Side-chain replacements in a nanobody against an Ancylobacter excisionase family protein

The target was an excisionase family DNA binding protein from Ancylobacter, possibly just one domain of it, and the binder was a nanobody (VHH) of 122 residues. All structures and binding effects described here were computed, and none was measured.

Target sequence: MRKSPDRIDTETLAYDVNDAMRVLSIGRNKLYDEITAGRLDARKVGRRTVIPRAAIEAWLSNLPRVASTAA

Starting design: QVQLQESGGGLVQPGGSLRLSCSASGSISSMVLLGWYRQALGKQRELVANIFRDGSTAYIDSVKGRFTISRDNAKNMVYLQMNSLKPEDTAVYFCNALRLLGGDDPEVYDYWGQGTQVTVSS

Modelled complex:
């Protein structure tokens, strides 16, 4: 039996819109812009919009990187 | 600018335990994602575990159930508790933090530590 080593075990943990905004510290308009553009994968569960944890990770991995900024 | 420093590595027998610590020179409470990566000799660096700002964790299959990632925002520390260690866990372990900047125009800043060696000898 062969397994796929090094896979992230990402059992479905999904965020609703408000929780995703809070975790990412981004506005509602930007969140929906990213969903509409297809850059952030979101799902409908009934009338609810949910965003899988893995979708947030992929979105973060695709964002532009910046040099260090002193706060 | 945030600097990360790992500690807690060492030599341990199979089945043993180690606790890795990552000290940050600045606040980690605003970091969207904190994680541990490892690099074995002759191999590419691989993700081990990460933790979101809200405490949600994820692990690669080979360490799930044995390793636990945690964070202490008050002390600006990230931890990796490593139990039931195996020779294949031998690697340099790196701490990583992601800060998300820019609100409506978001960009990511990556911070990396220099690594700490973990050796599990037979």
């Amino acid at each position: 039996m062969r397994k796929s080593p090094d896979r992230i075990d990402t059992e479905t943990l999904a965020y609703d819109v408000n929780d995703a905004m809070r975790v990412l510290s981004i506005g509602r308009n930007k969140l929906y812009d990213e969903i509409t553009a297809g850059r952030l994968d979101a799902r409908k569960v009934g009338r609810r919009t949910v965003i899988p944890r893995a979708a947030i990770e992929a979105w973060l991995s695709n964002l532009p990187r910046v040099a260090s900024t002193a706060a | 600018q945030v600097q990360l420093q790992e500690s807690g590595g060492g030599l341990v027998q199979p089945g043993g335990s180690l606790r890795l610590s990552c000290s940050a020179s600045g606040s980690i409470s605003s970091m969207v994602l904190l994680g541990w990566y490892r690099q074995a000799l002759g191999k590419q660096r691989e993700l081990v575990a990460n933790i979101f700002r809200d405490g949600s964790t994820a692990y690669i299959d080979s360490v799930k159930g044995r390793f636990t990632i945690s964070r202490d925002n008050a002390k600006n520390m990230v931890y990796l508790q490593m139990n039931s260690l195996k020779p294949e866990d031998t690697a340099v372990y790196f701490c990583n933090a992601l800060r998300l900047l820019g609100g409506d125009d978001p960009e990511v800043y990556d911070y990396w530590g220099q690594g700490t060696q973990v050796t599990v000898s037979s």

Numbering runs sequentially along each chain, without an antibody scheme. Both chains have an arginine at position 53, so it matters whose R53 is meant.

In the starting model, the binder's CDR2 loop set F52 against target Y15, V23, R53, I56 and E57, with N50, R53, D54 and S56 making hydrogen bonds around it. Binder V32 in CDR1 and L100 in CDR3 met a hydrophobic patch around target L24 and L60. The rest of CDR3 reached target K30 and W59 and ran along the loop from L63 to V66. Nearby framework residues and binder Y59 lay against the target's D6 to D9 stretch.

A script chose the replacements, all in the binder. Each variant was built on the best design so far and compared with it.

1. With R53→W, the modelled interface deteriorated sharply. The binder's arginine in CDR2 had hydrogen-bonded to target S25 and to the backbone of R22 and V23, at the end of a helix. Tryptophan is rigid and has much less capacity to donate hydrogen bonds, so it probably could not serve this polar site. The variant could not be placed reliably on the target, leaving its new contacts unknown.

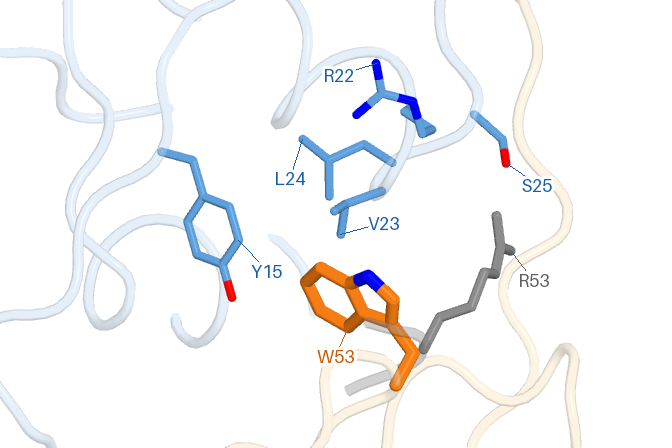
Binder R53→W beside target R22, V23 and S25, with the old side chain gray, the new one orange and target residues blue. Each close-up shows one of several predicted models, with close polar atoms joined by dashes; some don't hold up in repeat predictions, and the text doesn't count them.

2. N50→L + L101→A also brought a large deterioration of the modelled interface, with no dependable binding geometry. N50 in CDR2 had hydrogen-bonded to target R53, which a leucine side chain cannot do. L101 in CDR3 had made no consistent target contact. The lost bond is the more visible explanation, although L101 may have helped shape its loop.

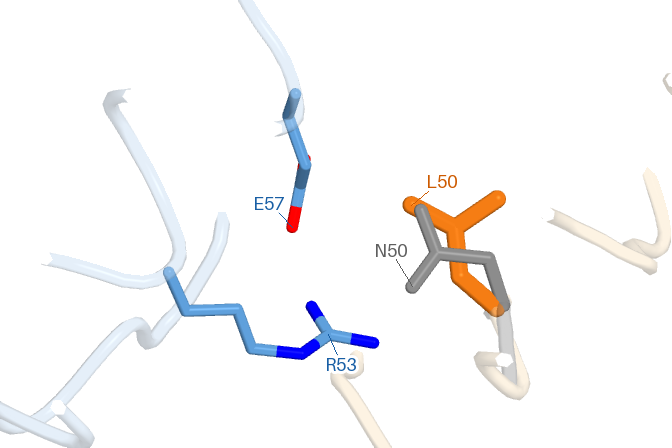
N50→L near target R53 and E57, with the variant laid onto the earlier design's pose.

3. The next variant carried I51→S + S56→D in CDR2, and its modelled interface deteriorated markedly. I51 had only grazed target R53, whereas S56 had hydrogen-bonded to it through both backbone and side chain. Aspartate might seem a natural partner for arginine, but no trustworthy pose emerged to show a salt bridge. Either a poor fit at 56 or the loss of isoleucine's support for the loop could have been responsible.

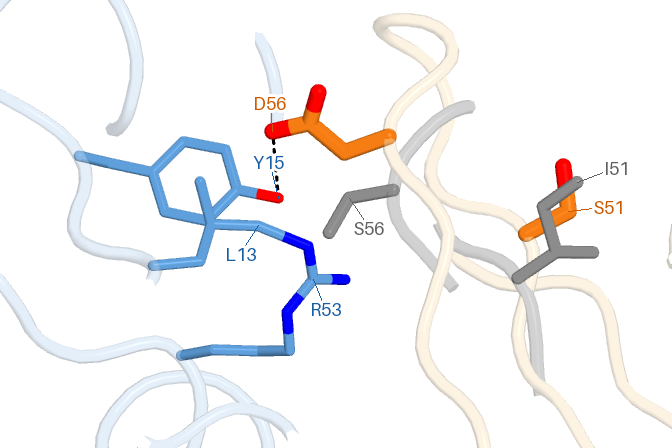
I51→S + S56→D with target L13, Y15 and R53.

4. F52→Q alone made the modelled interface deteriorate severely. The phenylalanine had nestled among target Y15, V23, R53, I56 and E57, where even the charged residues offer hydrocarbon stems to lean on. Glutamine presumably lacked the broad nonpolar face this pocket suits, and the binder's position became uncertain.

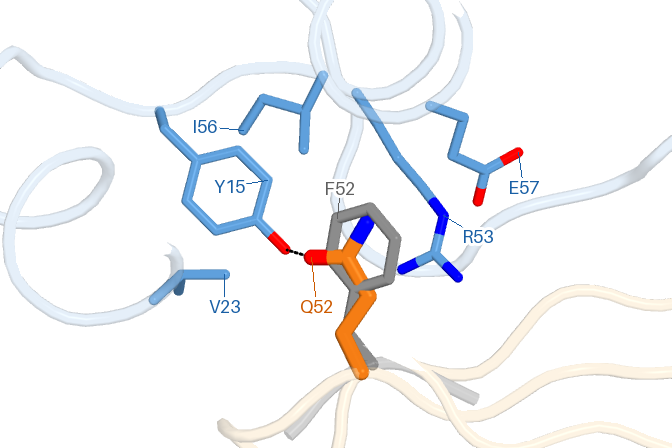
F52→Q among target Y15, V23, R53, I56 and E57.

5. A steep deterioration of the modelled interface followed F52→Y + D110→P, again without a reliable pose. Tyrosine kept the ring but added a hydroxyl, which may have lacked room or a partner in the pocket. Proline removed the CDR3 salt bridge to target R65 and restricted the backbone. The two effects could not be separated.

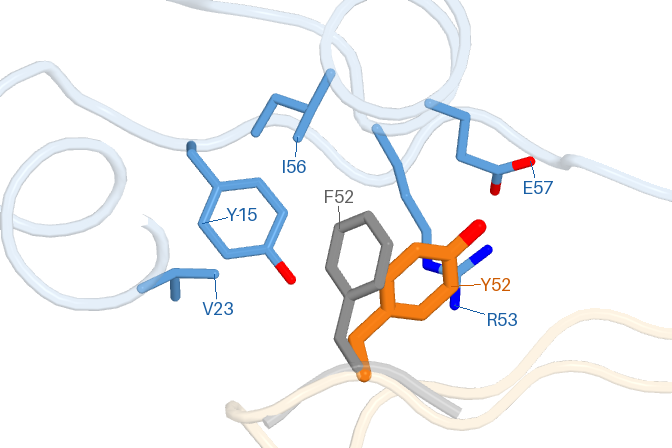
F52→Y among target Y15, V23, R53, I56 and E57, overlaid on the earlier pose.

6. Under D104→W, the modelled interface deteriorated greatly. This CDR3 aspartate had only brushed target K30, and the variant gave no dependable arrangement, so the contacts do not explain the size of the effect. Perhaps the bulky ring disturbed the loop's shape, or the negative charge near the lysine had been useful.

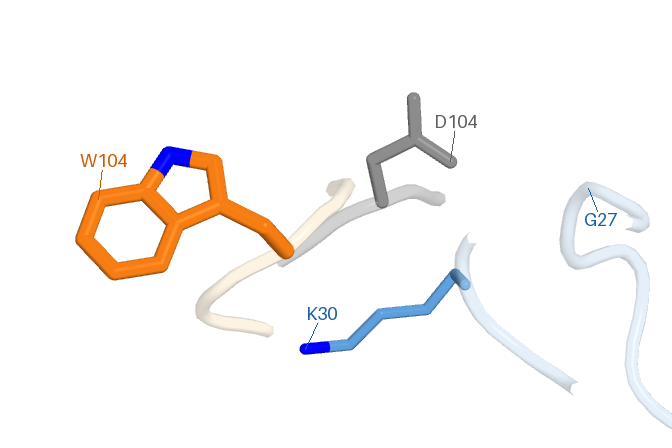
D104→W near target G27 and K30, overlaid on the earlier pose.

7. R53→K + S56→G caused a clear, though not drastic, deterioration of the modelled interface. Lysine kept the binder's positive charge but lacked the flat guanidinium group that had reached target R22, V23 and S25. Glycine removed the hydroxyl that had bonded to target R53 and would have loosened CDR2. With the pose uncertain, either could have contributed.

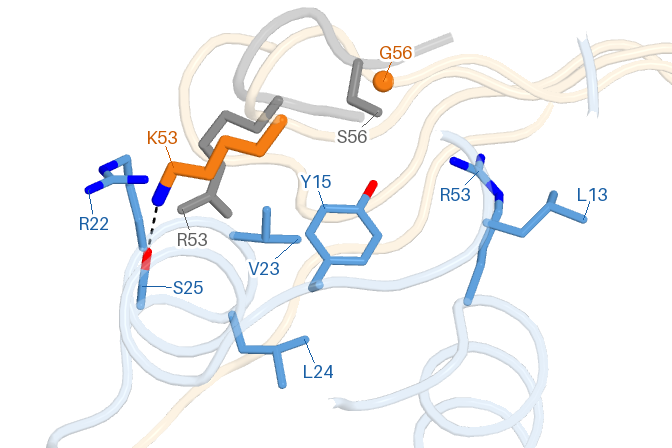
R53→K + S56→G with target Y15, R22, V23, S25 and R53.

8. For R53→K + A58→V, the modelled interface deteriorated heavily and no pose could be trusted. A58 in CDR2 had lain in light contact with target I8, D9, T10, R53 and E57, so a branched valine may have crowded that spot. The outcome was poorer than in the previous variant, suggesting that lysine's companion replacement mattered, but lysine was never tested alone.

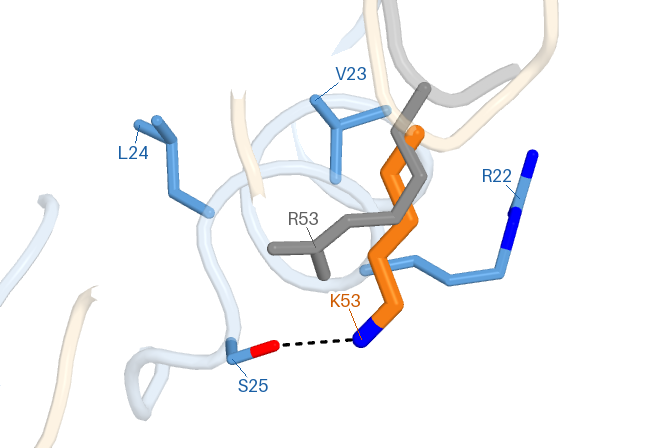
Binder R53→K beside target R22, V23, L24 and S25.

9. The single replacement V108→M led to a major deterioration of the modelled interface. This CDR3 valine had rested against target L63 and R65 while its backbone hydrogen-bonded to that of P64 and V66, much as neighbouring strands pair. Valine's branched shape favors an extended backbone. The longer, more flexible methionine may have unsettled that pairing, though no reliable pose was available to check.

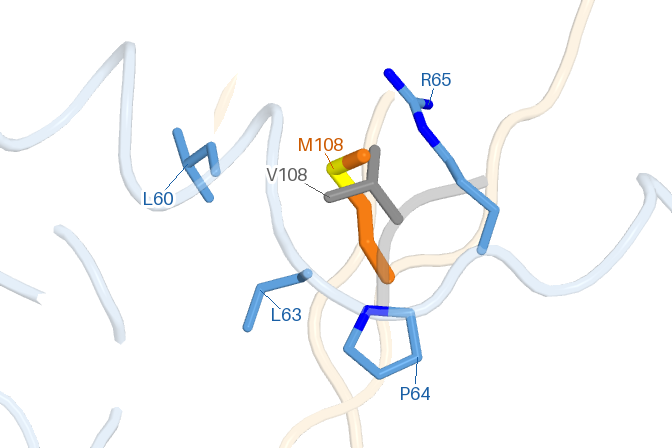
V108→M with target L60, L63, P64 and R65.

10. When D54→Y + D110→F were combined, the modelled interface deteriorated strongly and the binder found no well-defined position. D54 in CDR2 had hydrogen-bonded to target Y15 and lain against both Y15 and V23, while D110 had paired with target R65. Each small acid gave way to a large uncharged ring, plausibly costing a polar interaction at both ends of the interface.

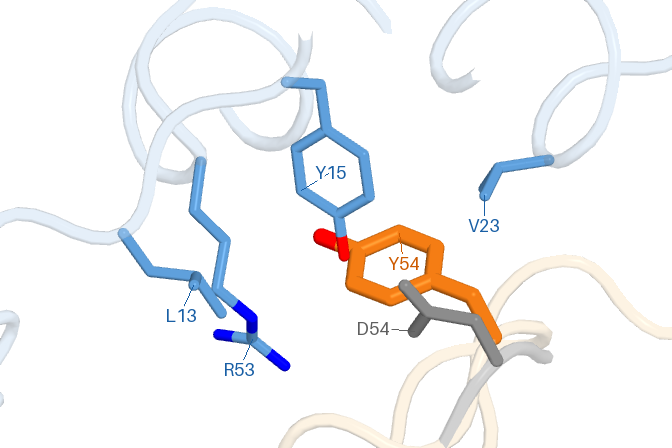
D54→Y near target Y15, V23 and R53, overlaid on the earlier pose.

11. F52→Y + L100→D likewise left the modelled interface badly deteriorated, with an uncertain pose. Besides adding a hydroxyl to the CDR2 ring, it put a charge where leucine had touched target L24, W59 and L60. Burying a carboxylate against such nonpolar residues is usually costly, but the tyrosine may have shared the blame.

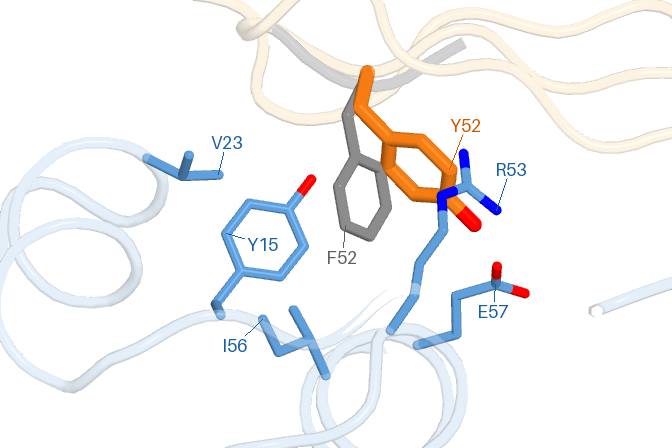
F52→Y among target Y15, V23, R53, I56 and E57, overlaid on the earlier pose.

12. After F52→E + P106→T, the deterioration of the modelled interface was again large. Glutamate gave up the ring's packing, and no credible pose showed it pairing with target R53 instead. P106 in CDR3 had contacted target K30, W59 and L63, a largely nonpolar surface that may suit threonine less well. Given the glutamine result, the change at 52 could have been enough by itself.

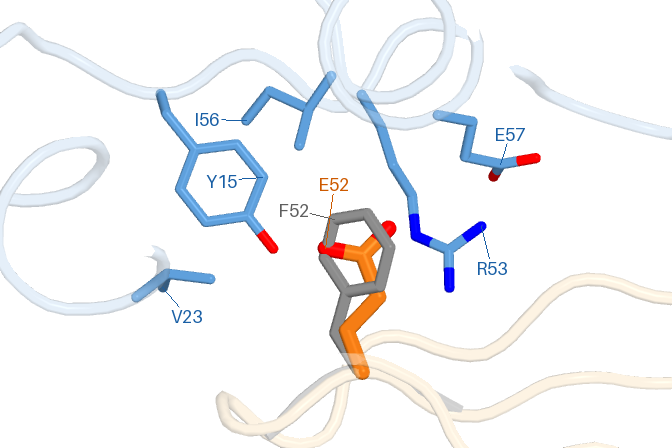
F52→E among target Y15, V23, R53, I56 and E57, overlaid on the earlier pose.

13. F52→K deteriorated the modelled interface to a similarly large degree, and the binder's placement was unreliable. Lysine might have reached target E57, but it also brought positive charge near target R53 and had no ring to fill the space by Y15, V23 and I56. The pocket seemed to depend on shape and nonpolar surface more than on either charge.

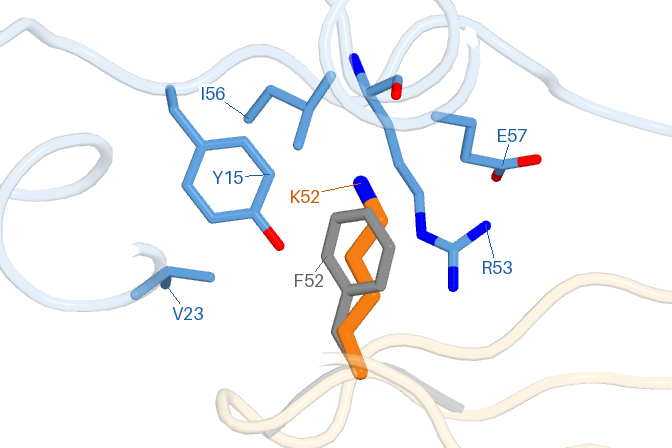
F52→K among target Y15, V23, R53, I56 and E57, overlaid on the earlier pose.

14. With P106→L, the modelled interface improved greatly. Leucine retained proline's contacts with target K30, W59 and L63 and also reached E34, so the longer nonpolar side chain probably filled this surface more completely. Removing proline may also have let CDR3 adjust. Elsewhere, binder R53 lost its hydrogen bonds to the backbone of target R22 and V23, which were evidently dispensable in this design. The variant became the best design so far, and L106 was carried forward.

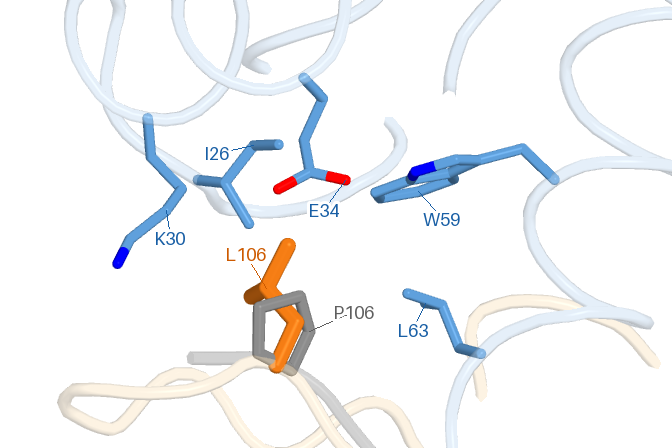
P106→L with target K30, E34, W59 and L63.

15. Y109→H left the modelled interface essentially unchanged. The CDR3 tyrosine had lain against target V66, whereas the smaller histidine only skimmed it. That packing apparently contributed little, and tyrosine was retained.

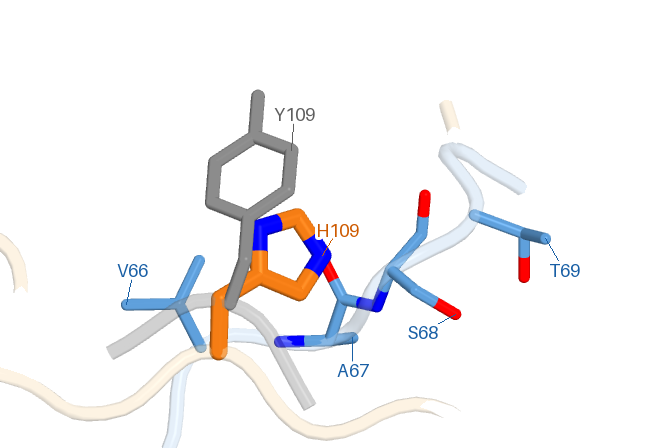
Y109→H beside target V66, A67, S68 and T69.

16. Nor did Y59→F appreciably change the modelled interface. In the best design so far, this CDR2 tyrosine no longer had a persistent target contact, and phenylalanine made only a glancing one with target E11. The hydroxyl seemed to matter little here, and the replacement was not kept.

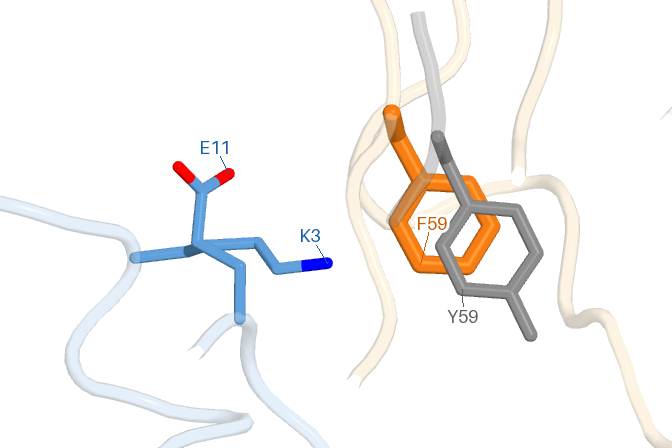
Y59→F near target K3 and E11.

17. The modelled interface clearly deteriorated with S56→T. Serine had hydrogen-bonded to target R53 and, in the best design so far, to the backbone of target T12. Threonine kept the bonds to R53 but exchanged T12 for Y15. Its extra methyl group may have turned the hydroxyl away from a better arrangement, and serine stayed.

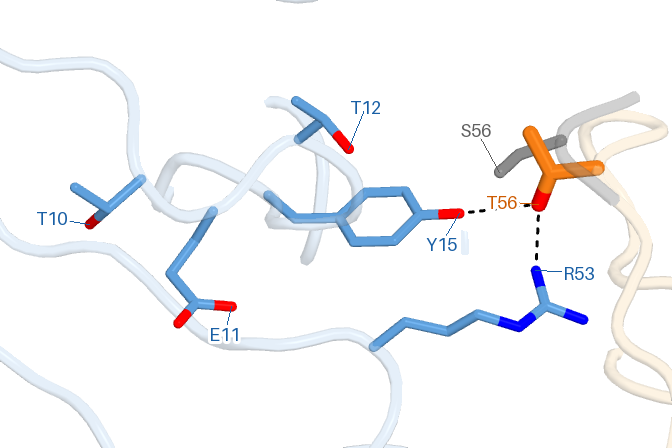
S56→T with target T12, Y15 and R53.

18. G55→N + D110→E produced a clear improvement in the modelled interface. Asparagine in CDR2 merely grazed target T10, as glycine had. Glutamate preserved the salt bridge to target R65 and, being longer, also lay against that residue. The added packing is the more evident explanation, but neither replacement was tested alone. Both were kept.

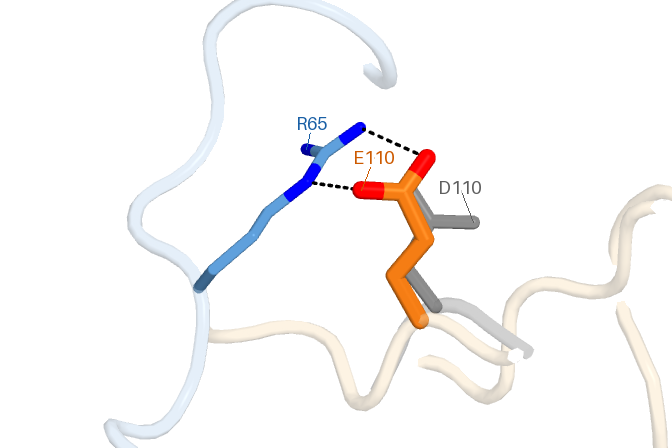
D110→E beside target R65.

The best design overall carried G55→N + P106→L + D110→E. Its modelled interface was greatly improved over the start, although the predicted complex was only moderately confident.

Final design: QVQLQESGGGLVQPGGSLRLSCSASGSISSMVLLGWYRQALGKQRELVANIFRDNSTAYIDSVKGRFTISRDNAKNMVYLQMNSLKPEDTAVYFCNALRLLGGDDLEVYEYWGQGTQVTVSS

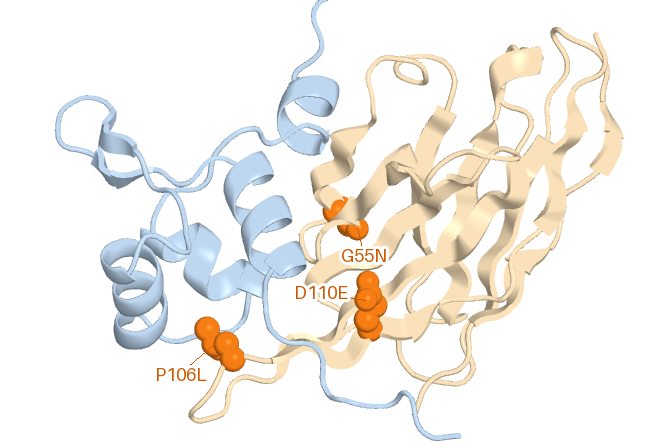
The final complex, with the target pale blue, the binder pale orange and side chains that differ from the start as orange spheres.

For this target, the predictions favored a phenylalanine at binder position 52, in the pocket of target Y15, V23, R53, I56 and E57, surrounded by well-fitted polar residues. These were binder R53 reaching target S25, D54 bonding to Y15, and N50 and a small S56 bonding to target R53. The evidence for N50 and D54 came only from paired replacements.

On the neighbouring surface, the predictions favored nonpolar side chains. Binder V32, L33 and L100 covered target L24, W59 and L60 between them, and leucine at 106, against K30, E34, W59 and L63, gave the clearest single gain. Along the target's L63 to V66 loop, they favored a compact valine at 108 and an acid at 110 facing R65, possibly best as glutamate. Binder positions 59 and 109 tolerated the conservative replacements tried.

The predictions argued against polar or charged side chains at 52, tryptophan at 53 or 104, threonine at 56 and methionine at 108. Tyrosine at 52, lysine at 53 and aspartate at 100 appeared only in unfavorable pairs, so they warrant caution without having been individually ruled out.